The target is a DUF1543 domain-containing protein from Pseudomonadota.

Target sequence: MPKLHMFYLGGNAGRSNIEVHDIQFAVCDNYREAVPALKAAWFGDADKIHIDGWQIVEWADGYDIAVSETPKTKMPSEHAPRLYFANVGGYRAGQLAEAHAFGLFAAATPAEAKQKALQTLLTDSYVQQHKDNLKDVDNLLALDRIGNFHIRLTPNPHGKPAEIGFQGYLPI

Starting minibinder sequence: GDLTVDEVKGLYEAALREYPGERELQRYLRINIAFLERIPRTLENGRIMRQIFEQIMADFRRRQ

Folding the sequences together gives this model.
């Protein structure tokens, strides 16, 4: 059964002096099924991409996550949660590089998803003390559909995220 | 057939010994060995990490 995967990608872009990274999503049984889509979405040099890891997304923020090729036949309520990916950036005193964190959140609106992300990500004492001025959501993505697959959320307040499926270095 | 996670780790280690001067390959292999040391010893994990090993080595040999 194919499952939603969150892939962490790395590589180079042009004359960059530091490695660049991205998060991309695919529905697959095996990582090789996702490779063409990951390459198509990659913004860096085509010959400088690698998979650094993935996590199968089976639960996030109080909901079980499943995929289906069957479209929904009912109108969702205005309060029905959607799955969001959020990337938050923030600054720590004395550190040149902006810190980044990302996560998955279930929320009925983009504003709720942003609120959850800011409350949950980059919560160390220095960033937290200055969050309104030094921390913000850099990107927010609703994950309603990946290819032909619809993303389904079912309440499960006692679940937990799956273990990391891969963390390493895999050139593609 | 299938190799255990520990047998797959052995494949990575053998490649490290075979290509001691290949700095980039050495880095890829060592990072993945570290992951192999901490994952559950399931057949699925062995299959995936072997598949990754074979892809790394095919790409390396192609670039020789």
């Amino acid at each position: 059964m194919p499952k939603l995967h969150m892939f962490y990608l790395g590589g180079n872009a042009g004359r960059s002096n530091i490695e660049v990274h991205d998060i991309q999503f695919a529905v697959c049984d095996n990582y090789r099924e996702a490779v063409p889509a990951l390459k198509a979405a990659w913004f860096g040099d085509a010959d400088k991409i690698h998979i650094d890891g993935w996590q199968i997304v089976e639960w996030a923020d109080g909901y079980d996550i499943a995929v289906s090729e069957t479209p929904k036949t009912k109108m969702p309520s205005e309060h029905a949660p959607r799955l969001y990916f959020a990337n938050v950036g923030g600054y720590r005193a004395g550190q040149l590089a902006e810190a980044h964190a990302f996560g998955l959140f279930a929320a009925a609106t983009p504003a709720e998803a942003k609120q959850k992300a800011l409350q949950t990500l980059l919560t160390d004492s220095y960033v937290q003390q200055h969050k309104d001025n030094l921390k913000d959501v850099d990107n927010l993505l609703a994950l309603d559909r990946i290819g032909n697959f619809h993303i389904r959320l079912t309440p499960n307040p006692h679940g937990k995220p799956a273990e990391i499926g891969f963390q390493g270095y895999l050139p593609i | 057939g299938d190799l255990t996670v520990d047998e797959v780790k052995g494949l990575y280690e053998a490649a490290l010994r075979e290509y001691p001067g290949e700095r980039e390959l050495q880095r890829y292999l060592r990072i993945n060995i570290a992951f192999l040391e901490r994952i559950p010893r399931t057949l699925e994990n062995g299959r995936i990490m072997r598949q990754i090993f074979e892809q790394i080595m095919a790409d390396f040999r192609r670039r020789q």

All structures and binding effects here were computed rather than measured, and would need to be confirmed by experiment.

## Step 1: M49F

What M49F did, basically, was sharply reduce predicted binding. Met49, on the binder's helix 3, had rested against target Phe166, and with phenylalanine there the binder could no longer be placed reliably on the target. Both side chains are hydrophobic, so the likely problem was shape: methionine can bend into a space that a rigid ring cannot. The starting design remained the best so far.

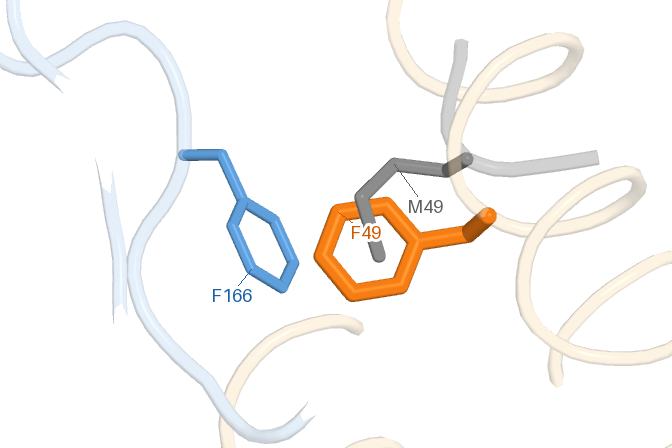
M49F beside target Phe166, with the old side chain in gray, the new one in orange and the target in blue. Here and below, any dashes link polar atoms that lie close in one sampled model; the discussion ignores those that don't recur across predictions.

## Step 2: F35Q/Q55I

With F35Q/Q55I, the binder was predicted to bind much less strongly. Phe35 on its helix 2 had covered target Gly165, Phe166 and Gln167. Gln55 on helix 3 had touched target Leu170 and hydrogen-bonded to target Tyr31 and the Pro171 backbone. The variant had no dependable bound structure, so the loss could not be divided between the missing ring and the missing amide.

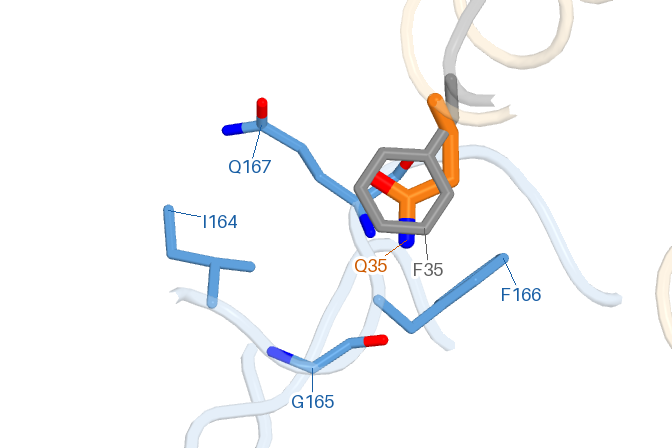
F35Q with target Ile164, Gly165, Phe166 and Gln167.

## Step 3: R27I/F35S

Think of R27I/F35S as a large downgrade to predicted binding. On the binder's helix 2, Arg27 had leaned on target Tyr169, while Phe35 had lain across the target's Gly165 to Gln167 strand. No convincing complex emerged. Serine was probably too small to cover that strand, though the arginine substitution may also have contributed.

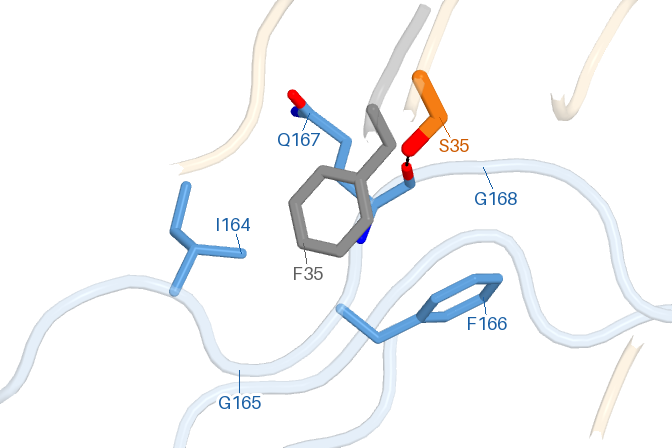
F35S alongside target residues Ile164 through Gly168.

## Step 4: Y28F/N32Q

Assessed for target binding, Y28F/N32Q was computed to be far weaker than the best design so far. On helix 2, binder Tyr28 had contacted target Tyr169 and Pro171, and binder Asn32 had touched target Phe166 and hydrogen-bonded to the Tyr169 backbone. The substitutions only removed a hydroxyl and added a methylene, yet the binder's placement became uncertain. Hydrogen bonds need precise geometry, which made the longer amide a reasonable suspect.

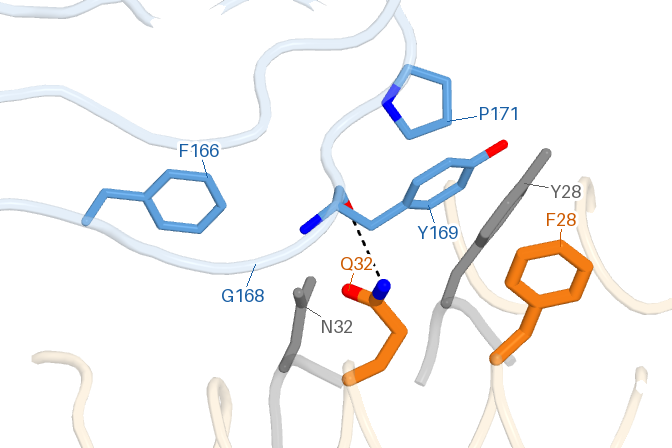
Y28F/N32Q with target Phe166, Gly168, Tyr169 and Pro171.

## Step 5: N32Y/F35V

What N32Y/F35V did was cut predicted binding severely. Binder position 32 exchanged the small amide that had reached the target's Tyr169 backbone for a bulky ring, while position 35 exchanged its ring over the target strand for a short, branched side chain. Either could have spoiled the fit, and there was no trustworthy complex to show which.

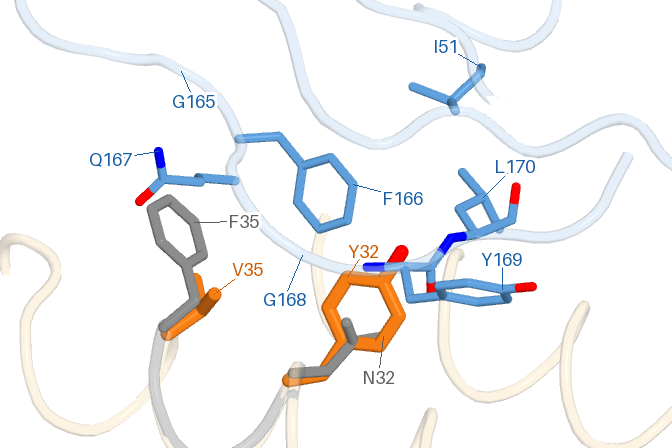
N32Y/F35V, overlaid on the earlier design's pose, with target Ile51 and Gly165 through Leu170.

## Step 6: Y28H/Q55A

Once edited by Y28H/Q55A, the binder was predicted to bind more strongly. Its His28 kept the contact with target Tyr169 but not Pro171. Ala55 gave up glutamine's hydrogen bonds and only grazed target Tyr31, Leu170 and Pro171. Meanwhile, binder Ile56 and Asp59 settled against target Pro171, although binder Ile31 lost touch with target Tyr169, and binder Gln51 with target Tyr31.

The smaller side chains may have let helix 3 sit differently against the target loop, but neither substitution was tested alone. Both were carried forward in the new best design so far.

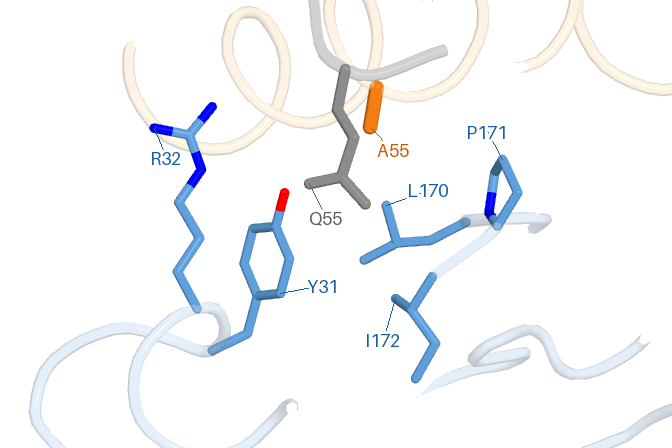
Q55A with target Tyr31, Arg32, Leu170, Pro171 and Ile172.

## Step 7: I31R

I31R amounted to an upgrade in predicted binding. Ile31, on the binder's helix 2, had simply rested on target Gly168. Arginine kept that contact, added one with Tyr169, hydrogen-bonded to the Gly168 backbone and formed a salt bridge with target Asp52.

Arginine plausibly suited this spot because its long aliphatic stem could do the isoleucine's packing while its charged tip reached polar partners that a hydrocarbon cannot use. I31R joined the best design so far.

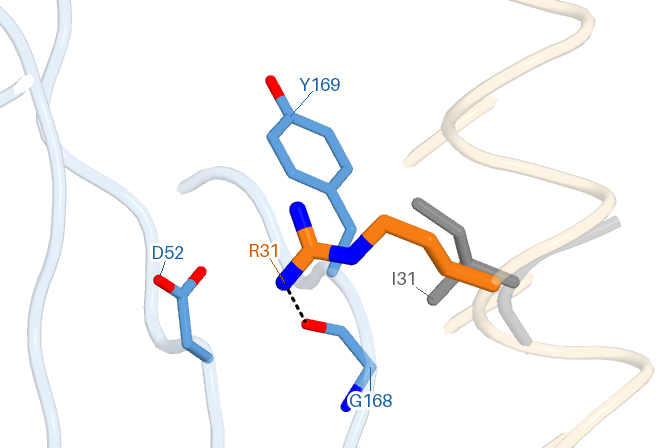
I31R with target Asp52, Gly168 and Tyr169.

## Step 8: Q51E/I56V

When target binding was assessed for Q51E/I56V, the prediction was stronger than for the best design so far. On helix 3, binder Gln51 had merely lain against target Arg32, whereas Glu51 formed a salt bridge with it and a hydrogen bond to target Tyr31. Binder Val56 touched target Pro171 as isoleucine had, and binder Asn32 shifted its packing from target Phe166 to Tyr169.

The new charge pair offered a plausible explanation, though its effect was not separated from that of the valine. Both substitutions were kept.

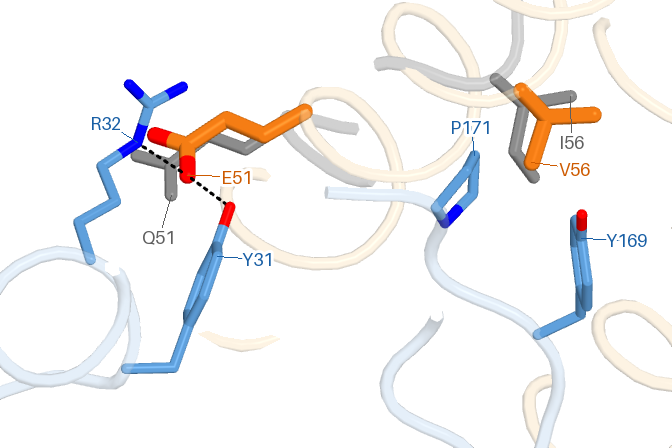
Q51E/I56V with target Tyr31, Arg32, Tyr169 and Pro171.

## Step 9: H28F/D59L

Basically, H28F/D59L caused a steep drop in modelled binding. Binder Phe28 reached both Tyr169 and Pro171 of the target, but Leu59 on helix 3 hardly met the proline that Asp59 had contacted. Binder Glu24 gained a hydrogen bond to target Tyr169, and binder Arg27 touched that ring and paired with target Glu19.

Against those gains, binder Arg31 lost its salt bridge to target Asp52, Glu51 its hydrogen bond to target Tyr31, and Asn32 its packing against target Tyr169. The new contacts apparently did not make up for the old ones, and the pair was dropped.

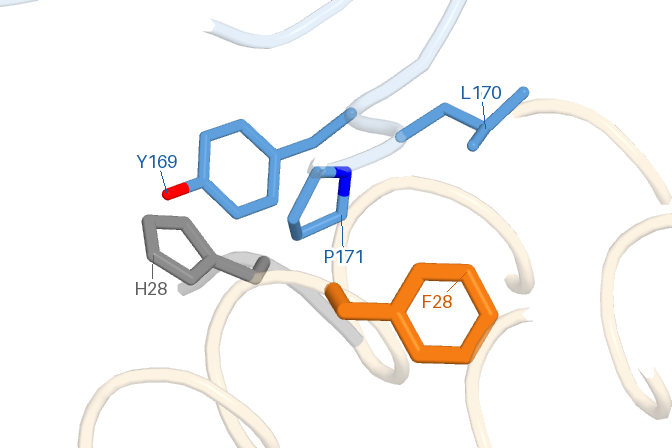
H28F with target Tyr169, Leu170 and Pro171.

## Step 10: F35L

With F35L alone, the binder was expected to hold the target far less strongly. Its Phe35 had spanned target Gly165, Phe166 and Gln167, while leucine reached only Phe166. Extra packing between binder Glu51 and target Arg32 did not compensate. This isolated substitution suggested that being hydrophobic was not enough: glycine leaves a strand's backbone exposed, and a broad, flat ring can cover it well.

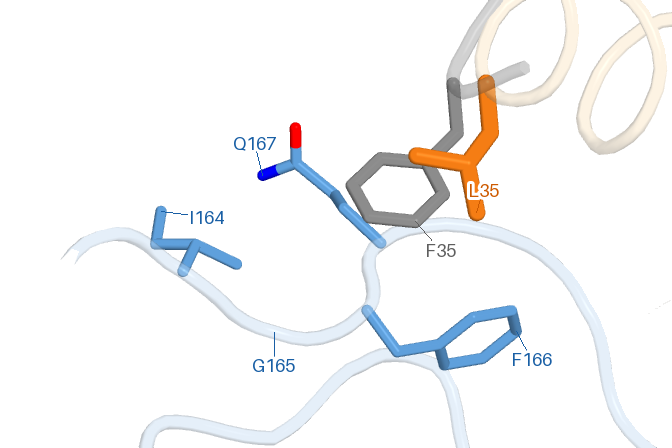
F35L beside target residues Ile164 through Gln167.

## Step 11: N32Q

Think of N32Q as a major downgrade to computed binding. Binder Asn32 had nestled against target Tyr169 and hydrogen-bonded to its backbone, and the glutamine variant gave no reliable docking arrangement. Unlike in step 4, nothing else had been substituted. The amide chemistry was the same, so the extra length probably put it out of register with the backbone.

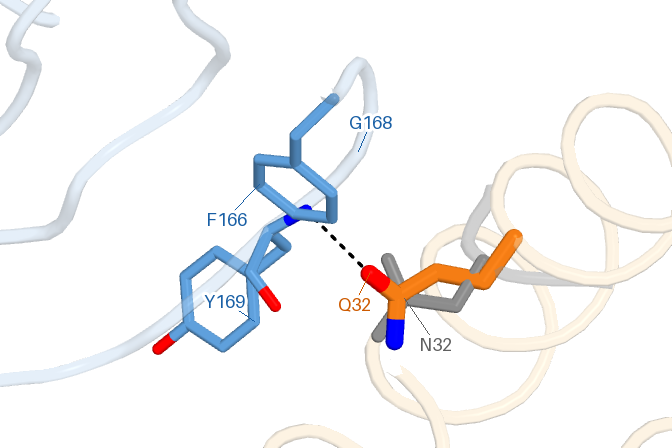
N32Q with target Phe166, Gly168 and Tyr169.

## Step 12: N32L/R38M

In predicted target binding, N32L/R38M fell far below the best design so far. Binder Leu32 touched target Phe166 and Gly168 but could not hydrogen-bond to the Tyr169 backbone. Farther along helix 2, Arg38 had hydrogen-bonded to target Gln167, whereas Met38 found no lasting partner.

Binder Arg31 also lost its salt bridge to target Asp52, and binder Met49 came away from target Phe166. Removing these polar groups together seemed to unsettle the wider interface.

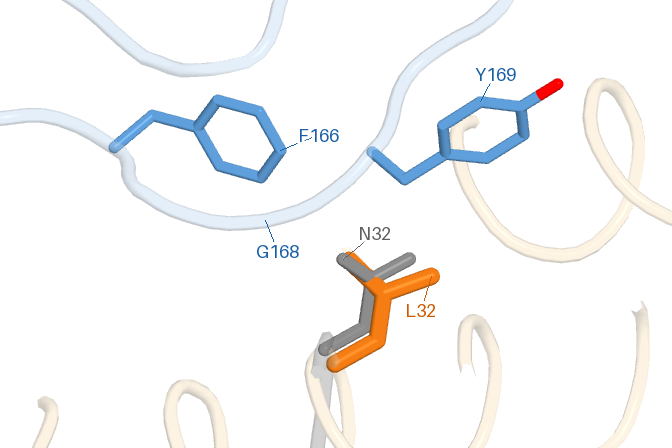
N32L with target Phe166, Gly168 and Tyr169.

## Step 13: I48V/E51F

What I48V/E51F did was greatly weaken predicted binding. On the binder's helix 3, Ile48 had only brushed target Tyr31 and Trp54, while Glu51 had held target Tyr31 and Arg32 through a hydrogen bond and a salt bridge. Phenylalanine can supply neither, making it the likelier cause, but with paired substitutions and no well-defined complex this remained an inference.

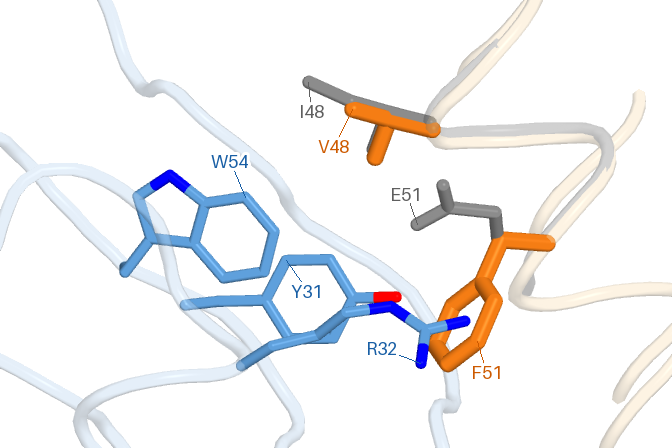
I48V/E51F, overlaid on the earlier design's pose, with target Tyr31, Arg32 and Trp54.

## Step 14: R31A/I52M

Edited by R31A/I52M, the binder was predicted to bind much more weakly. Its Ala31 only skimmed target Gln167 and Gly168, without arginine's salt bridge to Asp52 or hydrogen bond to the Gly168 backbone. Met52 on helix 3 kept isoleucine's contacts with target Phe166 and Leu170 and added Trp54, and binder Glu51 gained packing against target Arg32.

However, binder Met49 and Val56 lost target Phe166 and Pro171, respectively. The result agreed with the value of arginine seen in step 7, although Met52 may also have disturbed its neighbours.

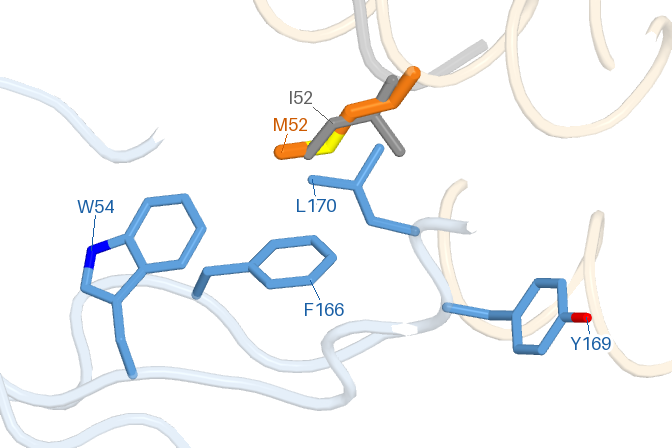
I52M with target Trp54, Phe166, Tyr169 and Leu170.

## Step 15: N32M/M49Y

N32M/M49Y came out as a heavy downgrade to predicted binding. Methionine removed the binder amide that had bonded to the target's Tyr169 backbone, and tyrosine put a ring where binder Met49 had met target Phe166. No credible bound arrangement was found. Both positions had been sensitive to single substitutions, so either could have been responsible.

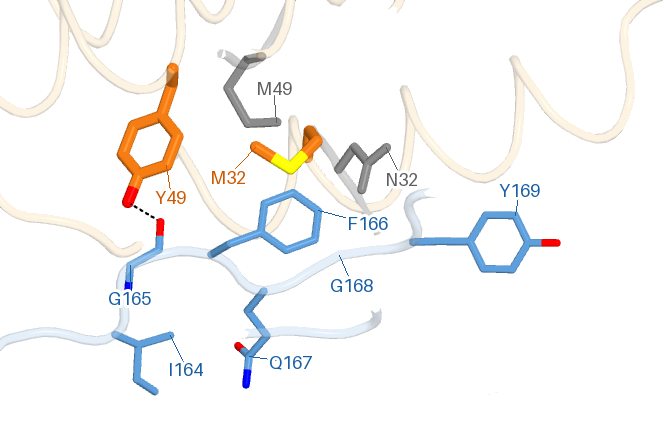
N32M/M49Y with target residues Ile164 through Tyr169.

## Step 16: E54D

Assessed for target binding, E54D was predicted to be about as strong as the best design so far. Neither glutamate nor aspartate at this position on the binder's helix 3 made a persistent contact with the target. Shortening the side chain while keeping its charge presumably changed little at the interface, and the substitution was not carried forward.

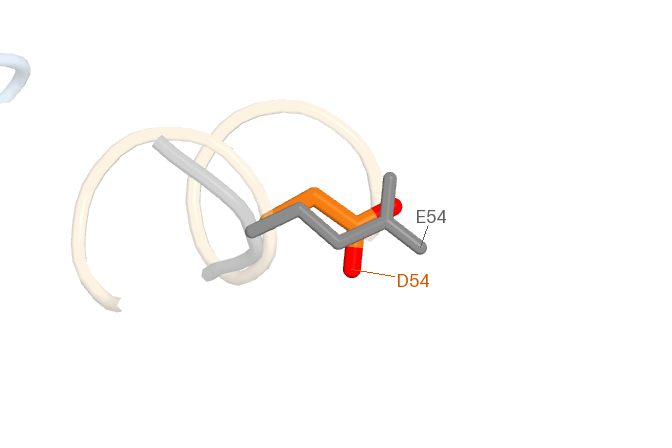
E54D on the binder, with no target residue close enough to be drawn.

## Step 17: F35L/R62P

What F35L/R62P did, in short, was drastically lower predicted binding. Binder Phe35 had covered the target's Gly165 to Gln167 strand, whereas Arg62, near the end of helix 3, had no regular target partner. The variant's position on the target was unresolved. Proline may have frayed the helix end, but F35L had already produced a large loss by itself.

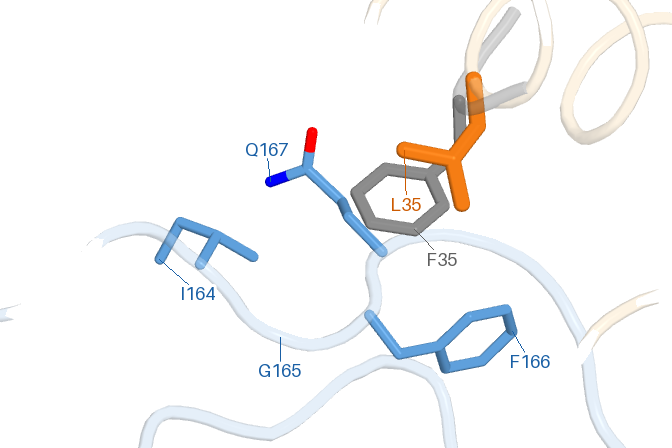
F35L, overlaid on the earlier design's pose, with target Ile164 through Gln167.

## Step 18: F35I/R38T

Given F35I/R38T, the binder was expected to bind far less strongly. The pair removed both the ring lying over the target strand and the arginine bonded to target Gln167, and left no clear binding mode. Isoleucine and threonine are shorter and beta-branched, so they may have both fallen short of the strand and suited the binder's helix 2 less well.

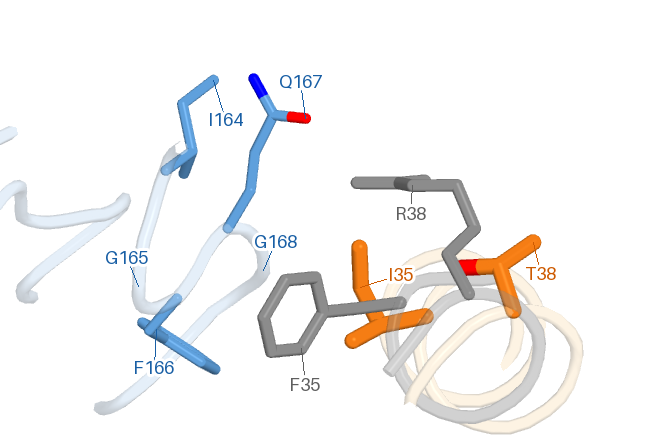
F35I/R38T with target residues Ile164 through Gly168.

## Step 19: H28K/F35Y

Think of H28K/F35Y as a large downgrade to modelled binding. Binder Lys28 still lay against target Tyr169 and added a hydrogen bond to it. Binder Tyr35 kept phenylalanine's contacts and hydrogen-bonded to the target's Gly165 backbone, and binder Arg31 gained contact with target Tyr169.

These contacts did not explain the loss. Burying a hydroxyl or fixing a flexible lysine in place might have carried a cost, but neither idea was tested separately. The pair was not kept.

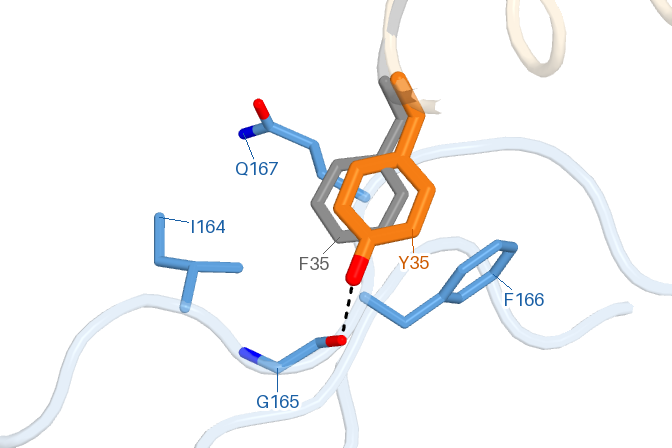
F35Y with target Ile164, Gly165, Phe166 and Gln167.

## What the predictions favor

The best design overall came from step 8. It carried Y28H/I31R/Q51E/Q55A/I56V and was predicted to bind far better than the start, with a confidently modelled interface.

Final sequence: GDLTVDEVKGLYEAALREYPGERELQRHLRRNIAFLERIPRTLENGRIMREIFEAVMADFRRRQ

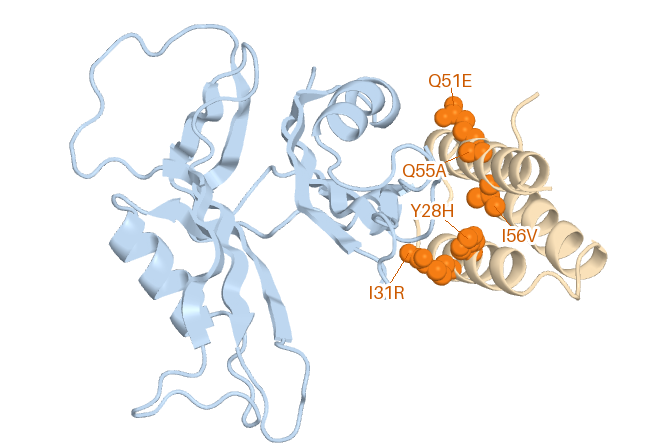
The whole final complex, with the target in pale blue, the binder in pale orange and side chains that differ from the start as orange spheres.

The predictions favored a binder that gripped the target's strand and loop from Gly165 to Pro171. On binder helix 2, that meant phenylalanine at 35 to cover the strand, asparagine at 32 to bond to the target's Tyr169 backbone, and arginine at 31 to reach target Asp52 and Gly168. Each preference was supported by a single substitution. Binder His28 against target Tyr169 and binder Arg38 bonded to target Gln167 completed this face, though those positions were only varied in pairs.

On binder helix 3, the favored arrangement put flexible Met49 against target Phe166, aliphatic Ile52 against target Phe166 and Leu170, and acidic Glu51 beside target Tyr31 and Arg32. A small alanine sat at binder position 55, while Val56 and Asp59 met target Pro171. Apart from Met49, these preferences rested on paired substitutions and were less certain.

The predictions argued against rings at binder position 49, longer or nonpolar side chains at 32, and removal of the charges at 31 and 51. Every variant that replaced Phe35 also fared much worse. Conservative substitutions and extra contacts were no guarantee of stronger predicted binding against this target, where side-chain length and shape appeared to matter as much as chemical class.